The target was a DUF2914 domain-containing protein from Nitrospirales. Its site was a patch of β-strands and adjoining loops, where hydrophobic side chains lay among charged ones.

Target sequence: MITPALAQSDFFVKKVVLSEEVKNRTPEGIFKPPAYCEKDKNGQAAIPVVQTSQTSQVMFWTKVEATTKGKIRHSWHHKTDGKWTKISEVNIPIQPSPGYRMWSMKSLHPGIHTGEWMIVVAPSKEPDRILCIARFTVK

Starting antibody Fv: VH: QVQLQESGAGLVKPSETLSLTCGVAGGSISNYSWSWIRQPPGKGLEWIGEILGGFLTFYNPSLKSRVTISVDTSKSQFSLKLSSVTAADTAVYYCARGAFPVVSSRGFAYWGQGTLVTVSS VL: DIQMTQSPSILSASVGDRVTITCRASQSISSYLAWYQQKPGKAPTLVIYDASKLQSGVPSRFSGTESGTEFTLTISSLQPDDFATYYCQQRFSYPTTFGQGTKLEIK

In silico complex, binder last:
């Protein structure tokens, strides 16, 4: 009997990277500790830290296995005054692929964007279905 | 089709812990956000909290010190514990599938049928 | 916390009427508002999301609009099945909050 879990194999986030830039579809200036999807957390992994003294932007790069055409959403969230707020969302086209590379970015302003961040990856037509959550801190 | 069902004791003594479980059929628990919502008899709805992606918990600040939400992925269940209950915690308790508010603007499309929990001495 | 204030608290109407229920947010919430219908003894059901988008399976007589911080649910021609309590919910900011409800009763 086919289950709903099999129906959810249309997209799978294989890898995520937080970096200073993306050149030729490749992340460069990768932040440390490395980013990860929370579903792939192995033990107690440290939260990545982005220093505004070292960069004016953050690139969120994802490698996504796709069995169908569609769009993938990167939703950027910032925590201020104890509350999470969606700052932006980017809907990125995807074609069937064993590892489609796509990214989005956020410009950083030190007095405004310091603090906790998370990025949620979901199919654009099903934003409630979480493919990945990646967290980081901006200092 | 995602189906949700609440279970647990319908009567809890004051000062004890209210404990409920929501069974999830027809979906992966780790790919969604799962919420508890309550409704005192004849009154409105109050969001209690949620567990996002099976690991991140978010609680209503008004209840935060007393609430624990957890997941058992092997049983496709998520749970609510509310400690130190009083008569004010008497309500119908619902579990629901939906997104954490800032993650998705969609509402709760799937709800359990609700279970009344009465706090009585 | 963002407070959601509904009006009216009770609305009496007849089959065929056009009815309007209003929900006001205490601050801007963009379009991150949902409407629910709840019948006695039942769980709420989602009617509108993103302020104006109709949930799958909901009749087209339901519609939602927004202006600033004011949100409106409209039923263009009331049917017997529509007598229920309606709740709005802001989904912009943690914690998510509901309005106090509007009971739509038969006149």
């Amino acid at each position: 009997m086919i289950t709903p879990a099999l129906a959810q194999s249309d997209f799978f986030v294989k890898k995520v990277v937080l970096s200073e830039e993306v050149k030729n579809r490749t992340p460069e200036g990768i932040f440390k500790p490395p980013a990860y999807c929370e579903k792939d957390k192995n033990g107690q992994a440290a939260i990545p830290v982005v220093q505004t003294s070292q960069t004016s932007q953050v690139m969120f790069w994802t490698k996504v296995e796709a069995t169908t055409k569609g769009k993938i959403r990167h939703s950027w969230h910032h925590k201020t005054d104890g509350k999470w707020t969606k700052i932006s969302e980017v809907n990125i086209p995807i074609q069937p692929s064993p590892g489609y590379r796509m990214w989005s970015m956020k410009s950083l302003h030190p007095g405004i964007h310091t603090g906790e961040w998370m990025i949620v990856v979901a199919p654009s037509k099903e934003p409630d279905r979480i493919l990945c959550i990646a967290r980081f801190t901006v200092k | 089709q995602v189906q949700l069902q609440e279970s647990g004791a319908g009567l809890v003594k004051p000062s004890e812990t209210l404990s409920l479980t929501c069974g999830v059929a027809g979906g992966s628990i780790s790919n969604y956000s799962w919420s508890w919502i309550r409704q005192p008899p004849g009154k409105g709805l109050e969001w209690i909290g949620e567990i996002l992606g099976g690991f991140l918990t978010f609680y209503n600040p008004s209840l935060k010190s007393r609430v624990t939400i957890s997941v058992d992925t092997s049983k496709s269940q998520f749970s609510l514990k509310l400690s130190s209950v009083t008569a004010a915690d008497t309500a119908v308790y619902y579990c629901a599938r939906g997104a954490f508010p800032v993650v998705s603007s969609r509402g709760f499309a799937y709800w359990g049928q609700g279970t009344l929990v009465t706090v009585s001495s | 916390d963002i407070q959601m204030t509904q009006s009216p608290s009770i609305l009496s109407a007849s089959v065929g009427d056009r009815v309007t229920i209003t929900c006001r947010a205490s601050q801007s919430i963009s379009s991150y508002l949902a409407w629910y219908q709840q019948k006695p003894g039942k769980a709420p059901t989602l009617v509108i999301y993103d302020a104006s988008k109709l949930q799958s399976g909901v009749p087209s007589r339901f519609s939602g609009t927004e202006s600033g911080t004011e949100f409106t649910l409209t039923i263009s021609s009331l049917q017997p099945d529509d007598f229920a309590t309606y709740y709005c919910q802001q989904r912009f900011s943690y914690p998510t909050t509901f309005g106090q409800g509007t009971k739509l009763e038969i006149k």

Numbering is sequential along each chain; antibody residues are marked heavy or light, and all others belong to the target. Every structure and outcome here was computed, and none was confirmed by experiment.

Initially, heavy Phe100 in CDR-H3 lay against Trp84 and Met118. In CDR-H2, heavy Leu52, Phe55, Leu56 and Phe58 together covered Ile130, Ile133, Glu38, Arg135 and Trp84. Heavy Asn31 hydrogen-bonded to the Ile130 backbone, and light Tyr32 to Lys86. This design was the first reference, the running best from which mutants were made and against which they were judged.

## Mutant 1

Heavy F55Y with light F92R was predicted to weaken binding. Heavy Phe55 had rested on Glu38 and Ile133, while light Phe92 in CDR-L3 grazed Trp84 and Thr85. The mutant could not be placed reliably, leaving it unclear whether the added hydroxyl or the new charge was responsible.

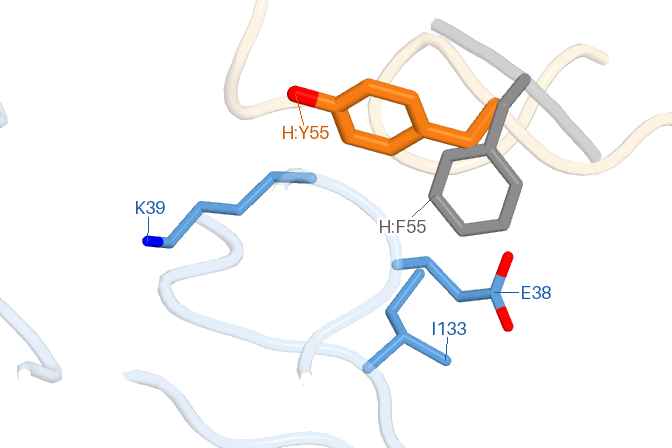
Heavy F55Y with target Glu38, Lys39 and Ile133, showing the old side chain in gray, the new one in orange and the target residues in blue. Here and below, any dashes link polar atoms that lie close in one sampled model; the description keeps to bonds found in a majority of the models.

## Mutant 2

Heavy S28I and V102Q raised predicted affinity greatly, and this mutant became the reference. In CDR-H3, heavy Val102 had lain against His77 and Thr85. Glutamine instead settled against Lys86 and hydrogen-bonded with it, using both its own backbone and that of the lysine. Heavy position 28 in CDR-H1 had no stable contact before or after, so fastening the loop to this strand was the likelier source of the gain.

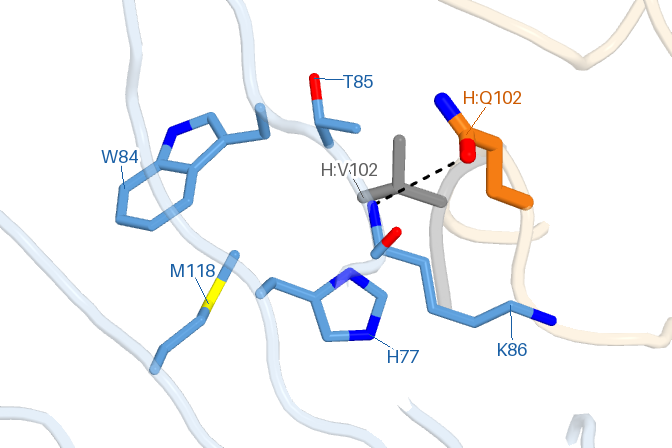
Heavy V102Q with target His77, Trp84, Thr85, Lys86 and Met118.

## Mutant 3

Computed binding fell sharply with heavy L52E and V103Y. Heavy Leu52 had sat among Met118, Ile130 and Ile133, and heavy Val103 had brushed Ser75, His77 and Pro127. No dependable pose emerged, but burying a carboxylate in that hydrophobic patch would probably be costly, and the tyrosine may have crowded CDR-H3.

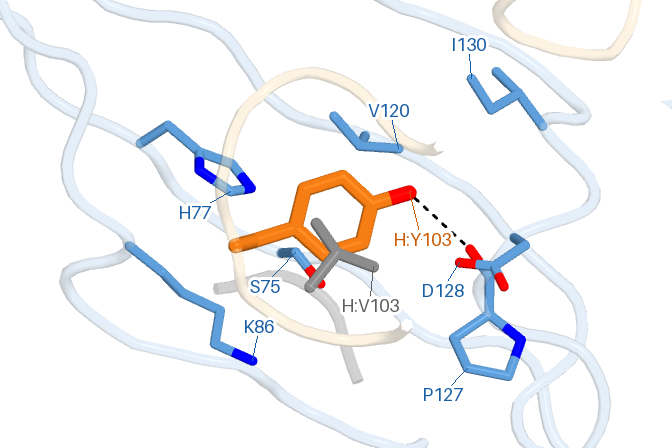
Heavy V103Y with target residues including Ser75, His77 and Pro127.

## Mutant 4

The calculation strongly disfavored heavy Q102Y with S105R. Both substitutions replaced hydrogen-bonding residues in CDR-H3, where heavy Gln102 had held Lys86 and heavy Ser105 had held Asp128. The larger side chains may not have fitted, though the new complex was too uncertain to show this.

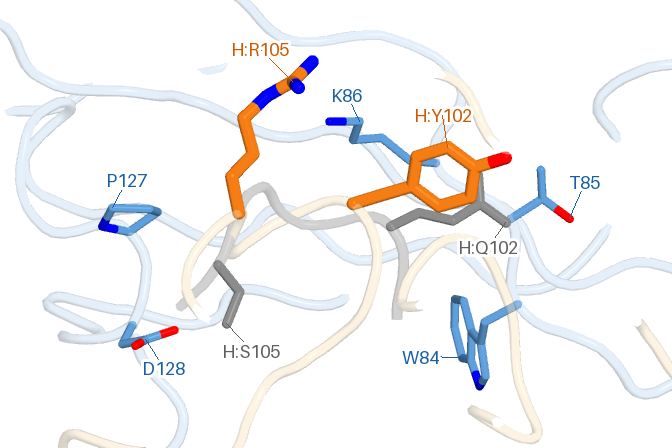
Heavy Q102Y and S105R with target Trp84, Thr85, Lys86, Pro127 and Asp128.

## Mutant 5

Predicted affinity was much lower for heavy L56Y with V103P. Heavy Leu56 had only skimmed Met118, and heavy Val103 was just as loosely engaged, so the old contacts explained little. Proline might have distorted the backbone next to heavy Gln102, but there was no trustworthy pose to check.

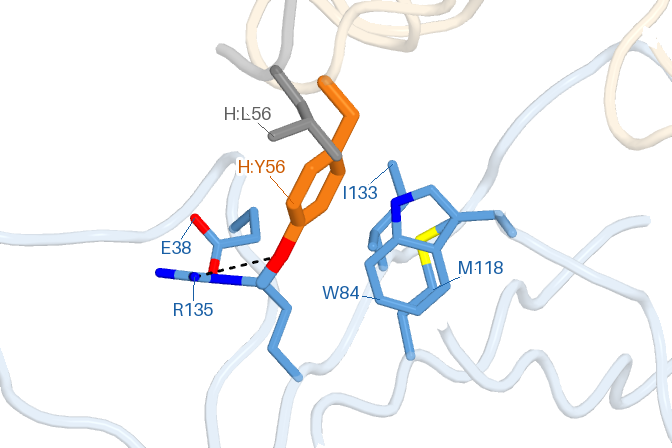
Heavy L56Y with target Glu38, Trp84, Met118, Ile133 and Arg135.

## Mutant 6

Heavy S30G and S104G were predicted to diminish binding severely. Heavy Ser30 in CDR-H1 had no steady partner, and heavy Ser104 in CDR-H3 merely grazed Arg73 and Pro127. The mutant found no convincing placement, perhaps because the glycines made the loops too flexible.

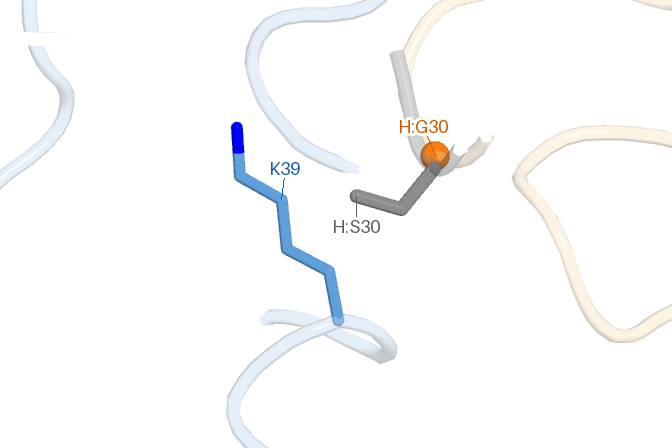
Heavy S30G with target Lys39, the mutant superposed on the reference pose.

## Mutant 7

With heavy F58I and P101F, computed binding went down. Heavy Phe58 had leaned on Trp84, which isoleucine scarcely reached. Heavy Pro101 had brushed His77, whereas phenylalanine there met Trp84, as heavy Leu56 now did too. The heavy Val103 backbone also gained a hydrogen bond to Arg73. These additions apparently did not repay the loss of the original aromatic contact or of proline's rigidity.

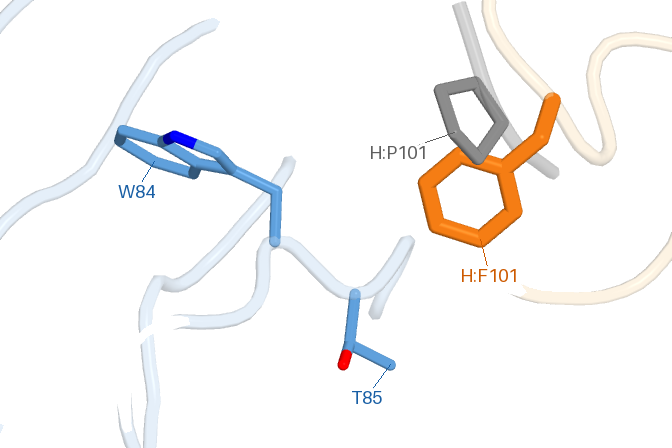
Heavy P101F with target Trp84 and Thr85.

## Mutant 8

Heavy Q102V with A109E was predicted to weaken binding greatly. The restored valine touched His77, Trp84 and Met118 and hydrogen-bonded to His77 through its backbone, but glutamine's bonds to Lys86 were gone. At the base of CDR-H3, heavy Glu109 replaced an unengaged alanine and brought negative charge close to Asp128. Both the lost bonds and the repulsion could have contributed.

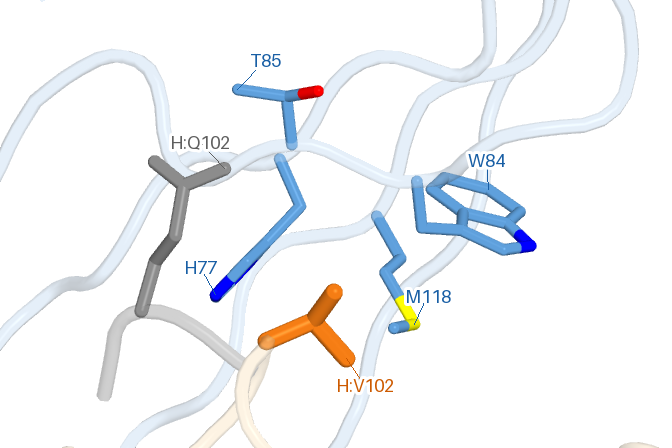
Heavy Q102V with target His77, Trp84, Thr85 and Met118, the reference superposed on the mutant pose.

## Mutant 9

Heavy F55Q and Q102A lowered predicted affinity. Heavy Gln55 stayed against Glu38 but lost the ring's contact with Ile133. Heavy Ala102 still touched Lys86 and bonded to it through its own backbone, but lacked the bond to the lysine's backbone, as expected without a side-chain amide. New contacts from heavy Leu56 to Glu38, heavy Phe58 to Met118 and heavy Ala99 to Asp128 evidently did not compensate.

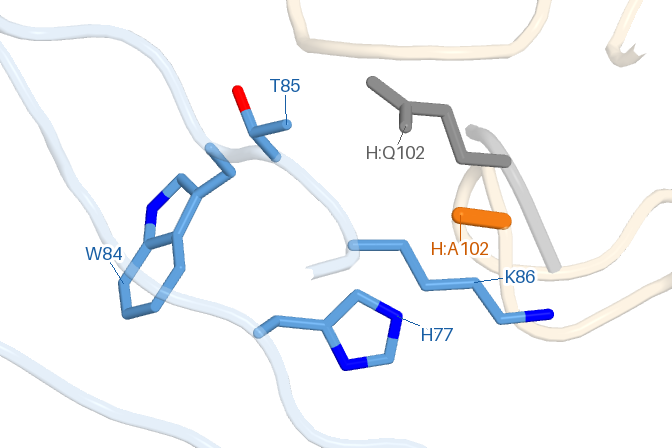
Heavy Q102A with target His77, Trp84, Thr85 and Lys86.

## Mutant 10

Heavy R97H with light Y32D was strongly disfavored by the calculation. Heavy Arg97 had lightly touched Asp128, and light Tyr32 in CDR-L1 had hydrogen-bonded to Lys86. Aspartate might seem a natural partner for lysine, but it has far less reach than tyrosine, and losing the arginine may have unsettled the base of CDR-H3. The pose was too doubtful to test either idea.

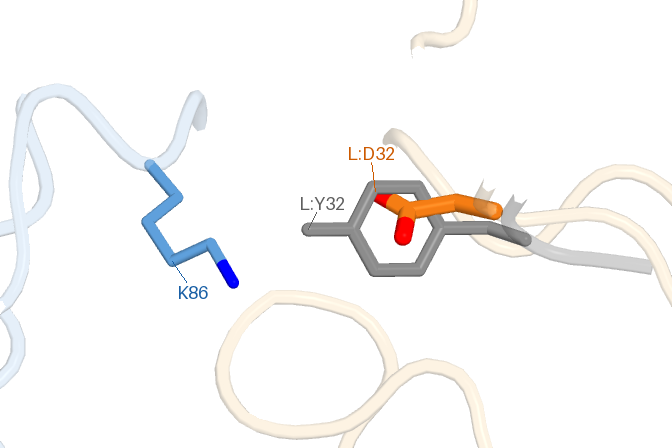
Light Y32D with target Lys86.

## Mutant 11

Computed binding dropped with heavy N31M and P101H. Methionine preserved the main-chain hydrogen bond to Ile130 and added contact with Arg129. Histidine, like the proline before it, stayed marginal, skimming His77, Trp84 and Thr85. Nearby, heavy Phe100 exchanged Trp84 for Val120, the heavy Val103 backbone bonded to Arg73, and heavy Ser104 met Pro127. The contacts offered no clear explanation, though both mutants lacking heavy Pro101 lost ground, hinting that it shaped the loop.

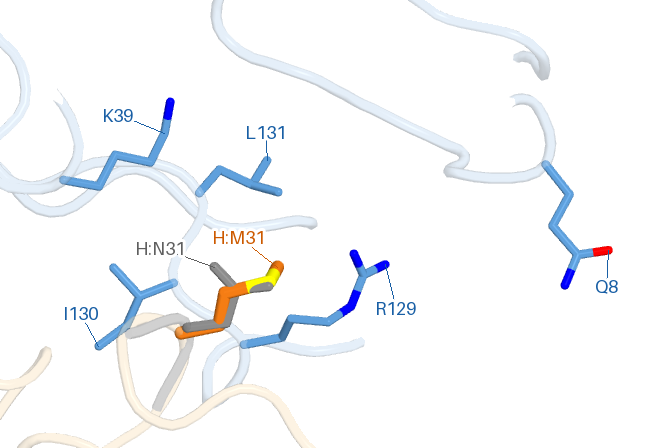
Heavy N31M with target Gln8, Lys39, Arg129, Ile130 and Leu131.

## Mutant 12

Heavy G98A and S105K left predicted affinity essentially unchanged and were not kept. Heavy position 98 remained unengaged, while lysine gave up the serine's hydrogen bond to Asp128 without forming a stable salt bridge. Heavy Leu56 picked up Glu38 and Ile133, and heavy Phe100 again traded Trp84 for Val120. The serine's bond therefore seemed dispensable, or easily offset.

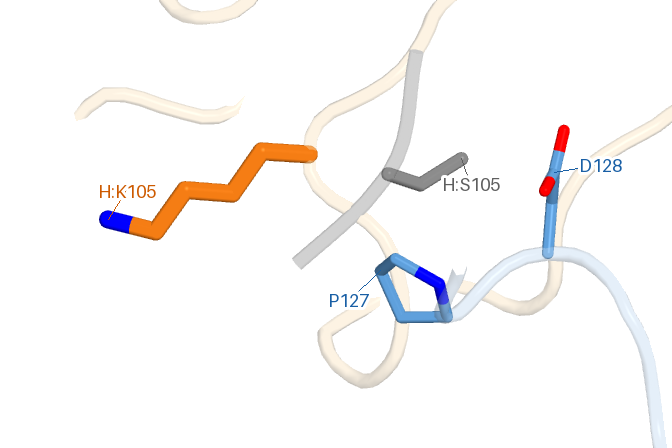
Heavy S105K with target Pro127 and Asp128.

## Mutant 13

Heavy S30D with L52F sent computed binding steeply down. Heavy Ser30 had made no lasting contact, whereas heavy Leu52 had fitted against Met118, Ile130 and Ile133. No reliable complex was obtained. Taken with the earlier glutamate, the result suggested that this patch needed leucine's size as well as its hydrophobicity, although neither replacement was tried alone.

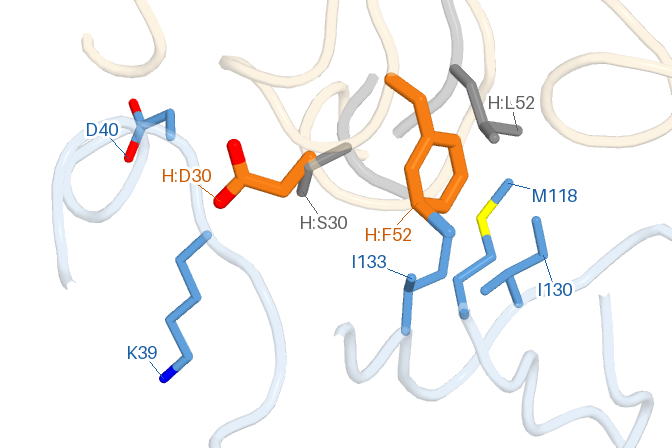
Heavy L52F and S30D with target Lys39, Asp40, Met118, Ile130 and Ile133.

## Mutant 14

Predicted affinity was far lower with heavy S33E and light Y94M. Heavy Ser33 in CDR-H1 had just reached Ile130, and light Tyr94 in CDR-L3 had just reached Lys83. A larger, charged side chain beside Ile130 was a plausible liability, but such faint contacts and an unresolved mutant pose left the cause open.

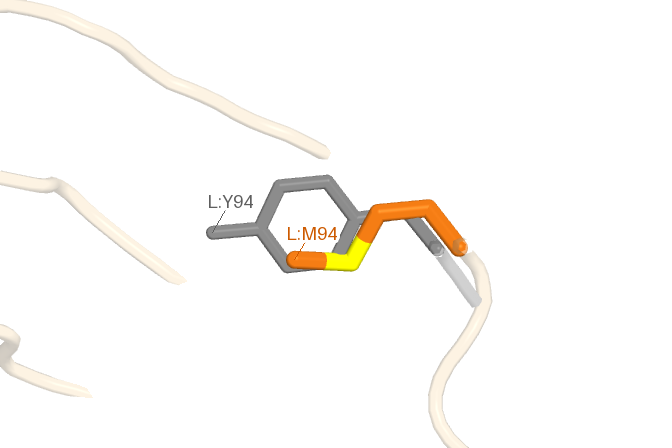
Light Y94M superposed on the reference pose, with no target residue near enough to draw.

## Mutant 15

Heavy N31F with light S93I was predicted to strengthen binding and became the reference. Phenylalanine kept the main-chain bond to Ile130 and lay against Arg129. In CDR-L3, light Ile93 met Lys83, where serine had lacked a steady partner. Both contacts made chemical sense, since arginine and lysine have long nonpolar stems. Heavy Leu56 also gained Ile133, and heavy Phe100 shifted from Trp84 to Val120. Heavy Met31 had made the same contacts as phenylalanine in a disfavored mutant, so reaching Arg129 did not guarantee a gain.

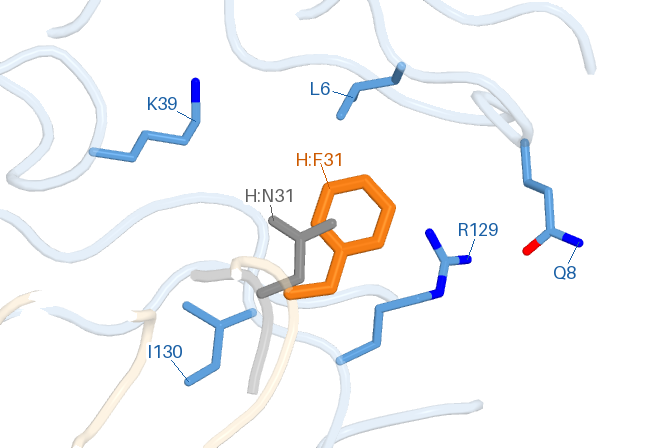
Heavy N31F with target Leu6, Gln8, Lys39, Arg129 and Ile130.

## Mutant 16

Heavy I28S and G53P were predicted to boost binding, and both passed into the reference. In CDR-H2, proline sat against Ile130, which glycine had hardly touched, and may also have stiffened the loop. The gain came even though heavy Leu52 lost Ile130 and heavy Phe55 lost Glu38 and Lys39. The restored heavy Ser28 only brushed Gln8, and the unengaged isoleucine it replaced appeared unnecessary.

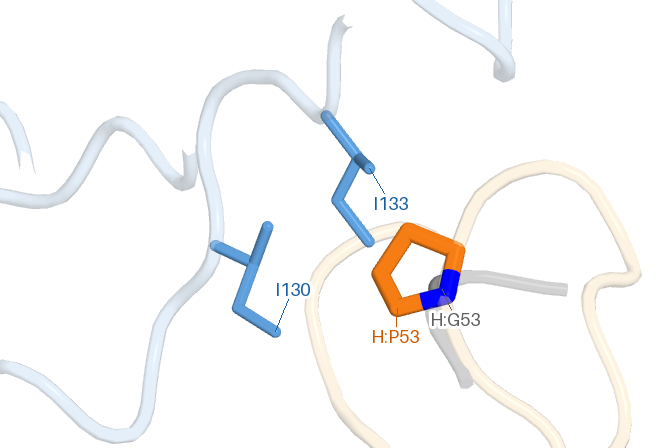
Heavy G53P with target Ile130 and Ile133.

## Mutant 17

The calculation disfavored heavy F31N with P53G. In the reference, heavy Phe31 now rested on Lys39 and heavy Pro53 on Ile130. Reverting them gave up that packing, although asparagine kept the main-chain bond and added a hydrogen bond to the Ile130 backbone. Heavy Leu52 regained Ile130, and heavy Phe55 regained Glu38. The two rings together thus seemed worth more than the recovered contacts.

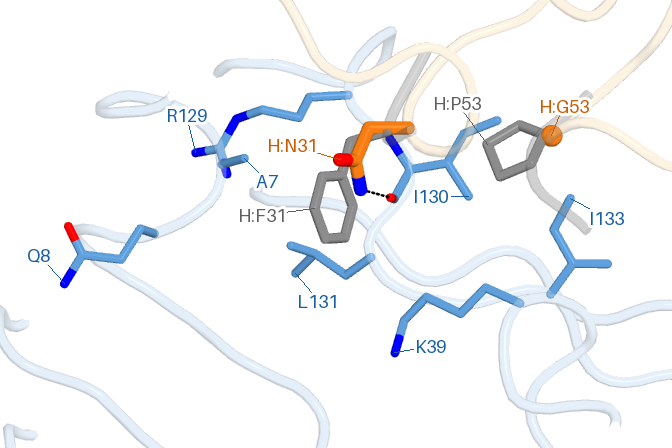
Heavy F31N and P53G with target residues including Lys39, Arg129, Ile130 and Ile133.

## The resulting design

Mutant 16 was the best overall, with a confidently modelled interface and much higher predicted affinity than the starting Fv. It differed from the start by heavy N31F, G53P and V102Q and light S93I.

Final sequence: VH: QVQLQESGAGLVKPSETLSLTCGVAGGSISFYSWSWIRQPPGKGLEWIGEILPGFLTFYNPSLKSRVTISVDTSKSQFSLKLSSVTAADTAVYYCARGAFPQVSSRGFAYWGQGTLVTVSS VL: DIQMTQSPSILSASVGDRVTITCRASQSISSYLAWYQQKPGKAPTLVIYDASKLQSGVPSRFSGTESGTEFTLTISSLQPDDFATYYCQQRFIYPTTFGQGTKLEIK

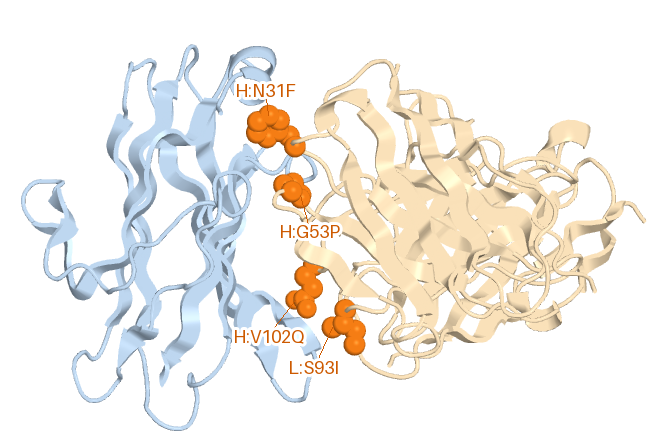
The whole final complex, with the target in pale blue, the antibody in pale orange and the side chains that differ from the start as orange spheres.

The predictions favored a binder with hydrogen-bonded anchors at Lys86 and Ile130. Lys86 was held by light Tyr32 and by glutamine at heavy position 102, where mutants carrying valine, alanine or tyrosine all fared worse. Ile130 was held by the main chain of heavy position 31, leaving that side chain free to offer an aromatic ring to Lys39.

Around these anchors, the calculation preferred closely fitting nonpolar side chains: heavy Pro53 on Ile130, heavy Leu52 and Leu56 on Ile133, heavy Phe58 on Trp84, and heavy Phe100 among His77, Met118 and Val120. Charged target residues served as packing surfaces too, with heavy Tyr32 against Asp128 and Arg129 and light Ile93 against Lys83, which also formed a salt bridge with light Asp1 in the framework.

Because substitutions came in pairs, each single-position preference remained an inference. With that caution, the predictions argued against charge or extra bulk at heavy position 52, acidic side chains near Ile130 or Asp128, and shortening light Tyr32 to aspartate. They also favored preserving the shape of CDR-H3 by keeping heavy Pro101 and avoiding proline or tyrosine at heavy position 103 and glycine at heavy position 104.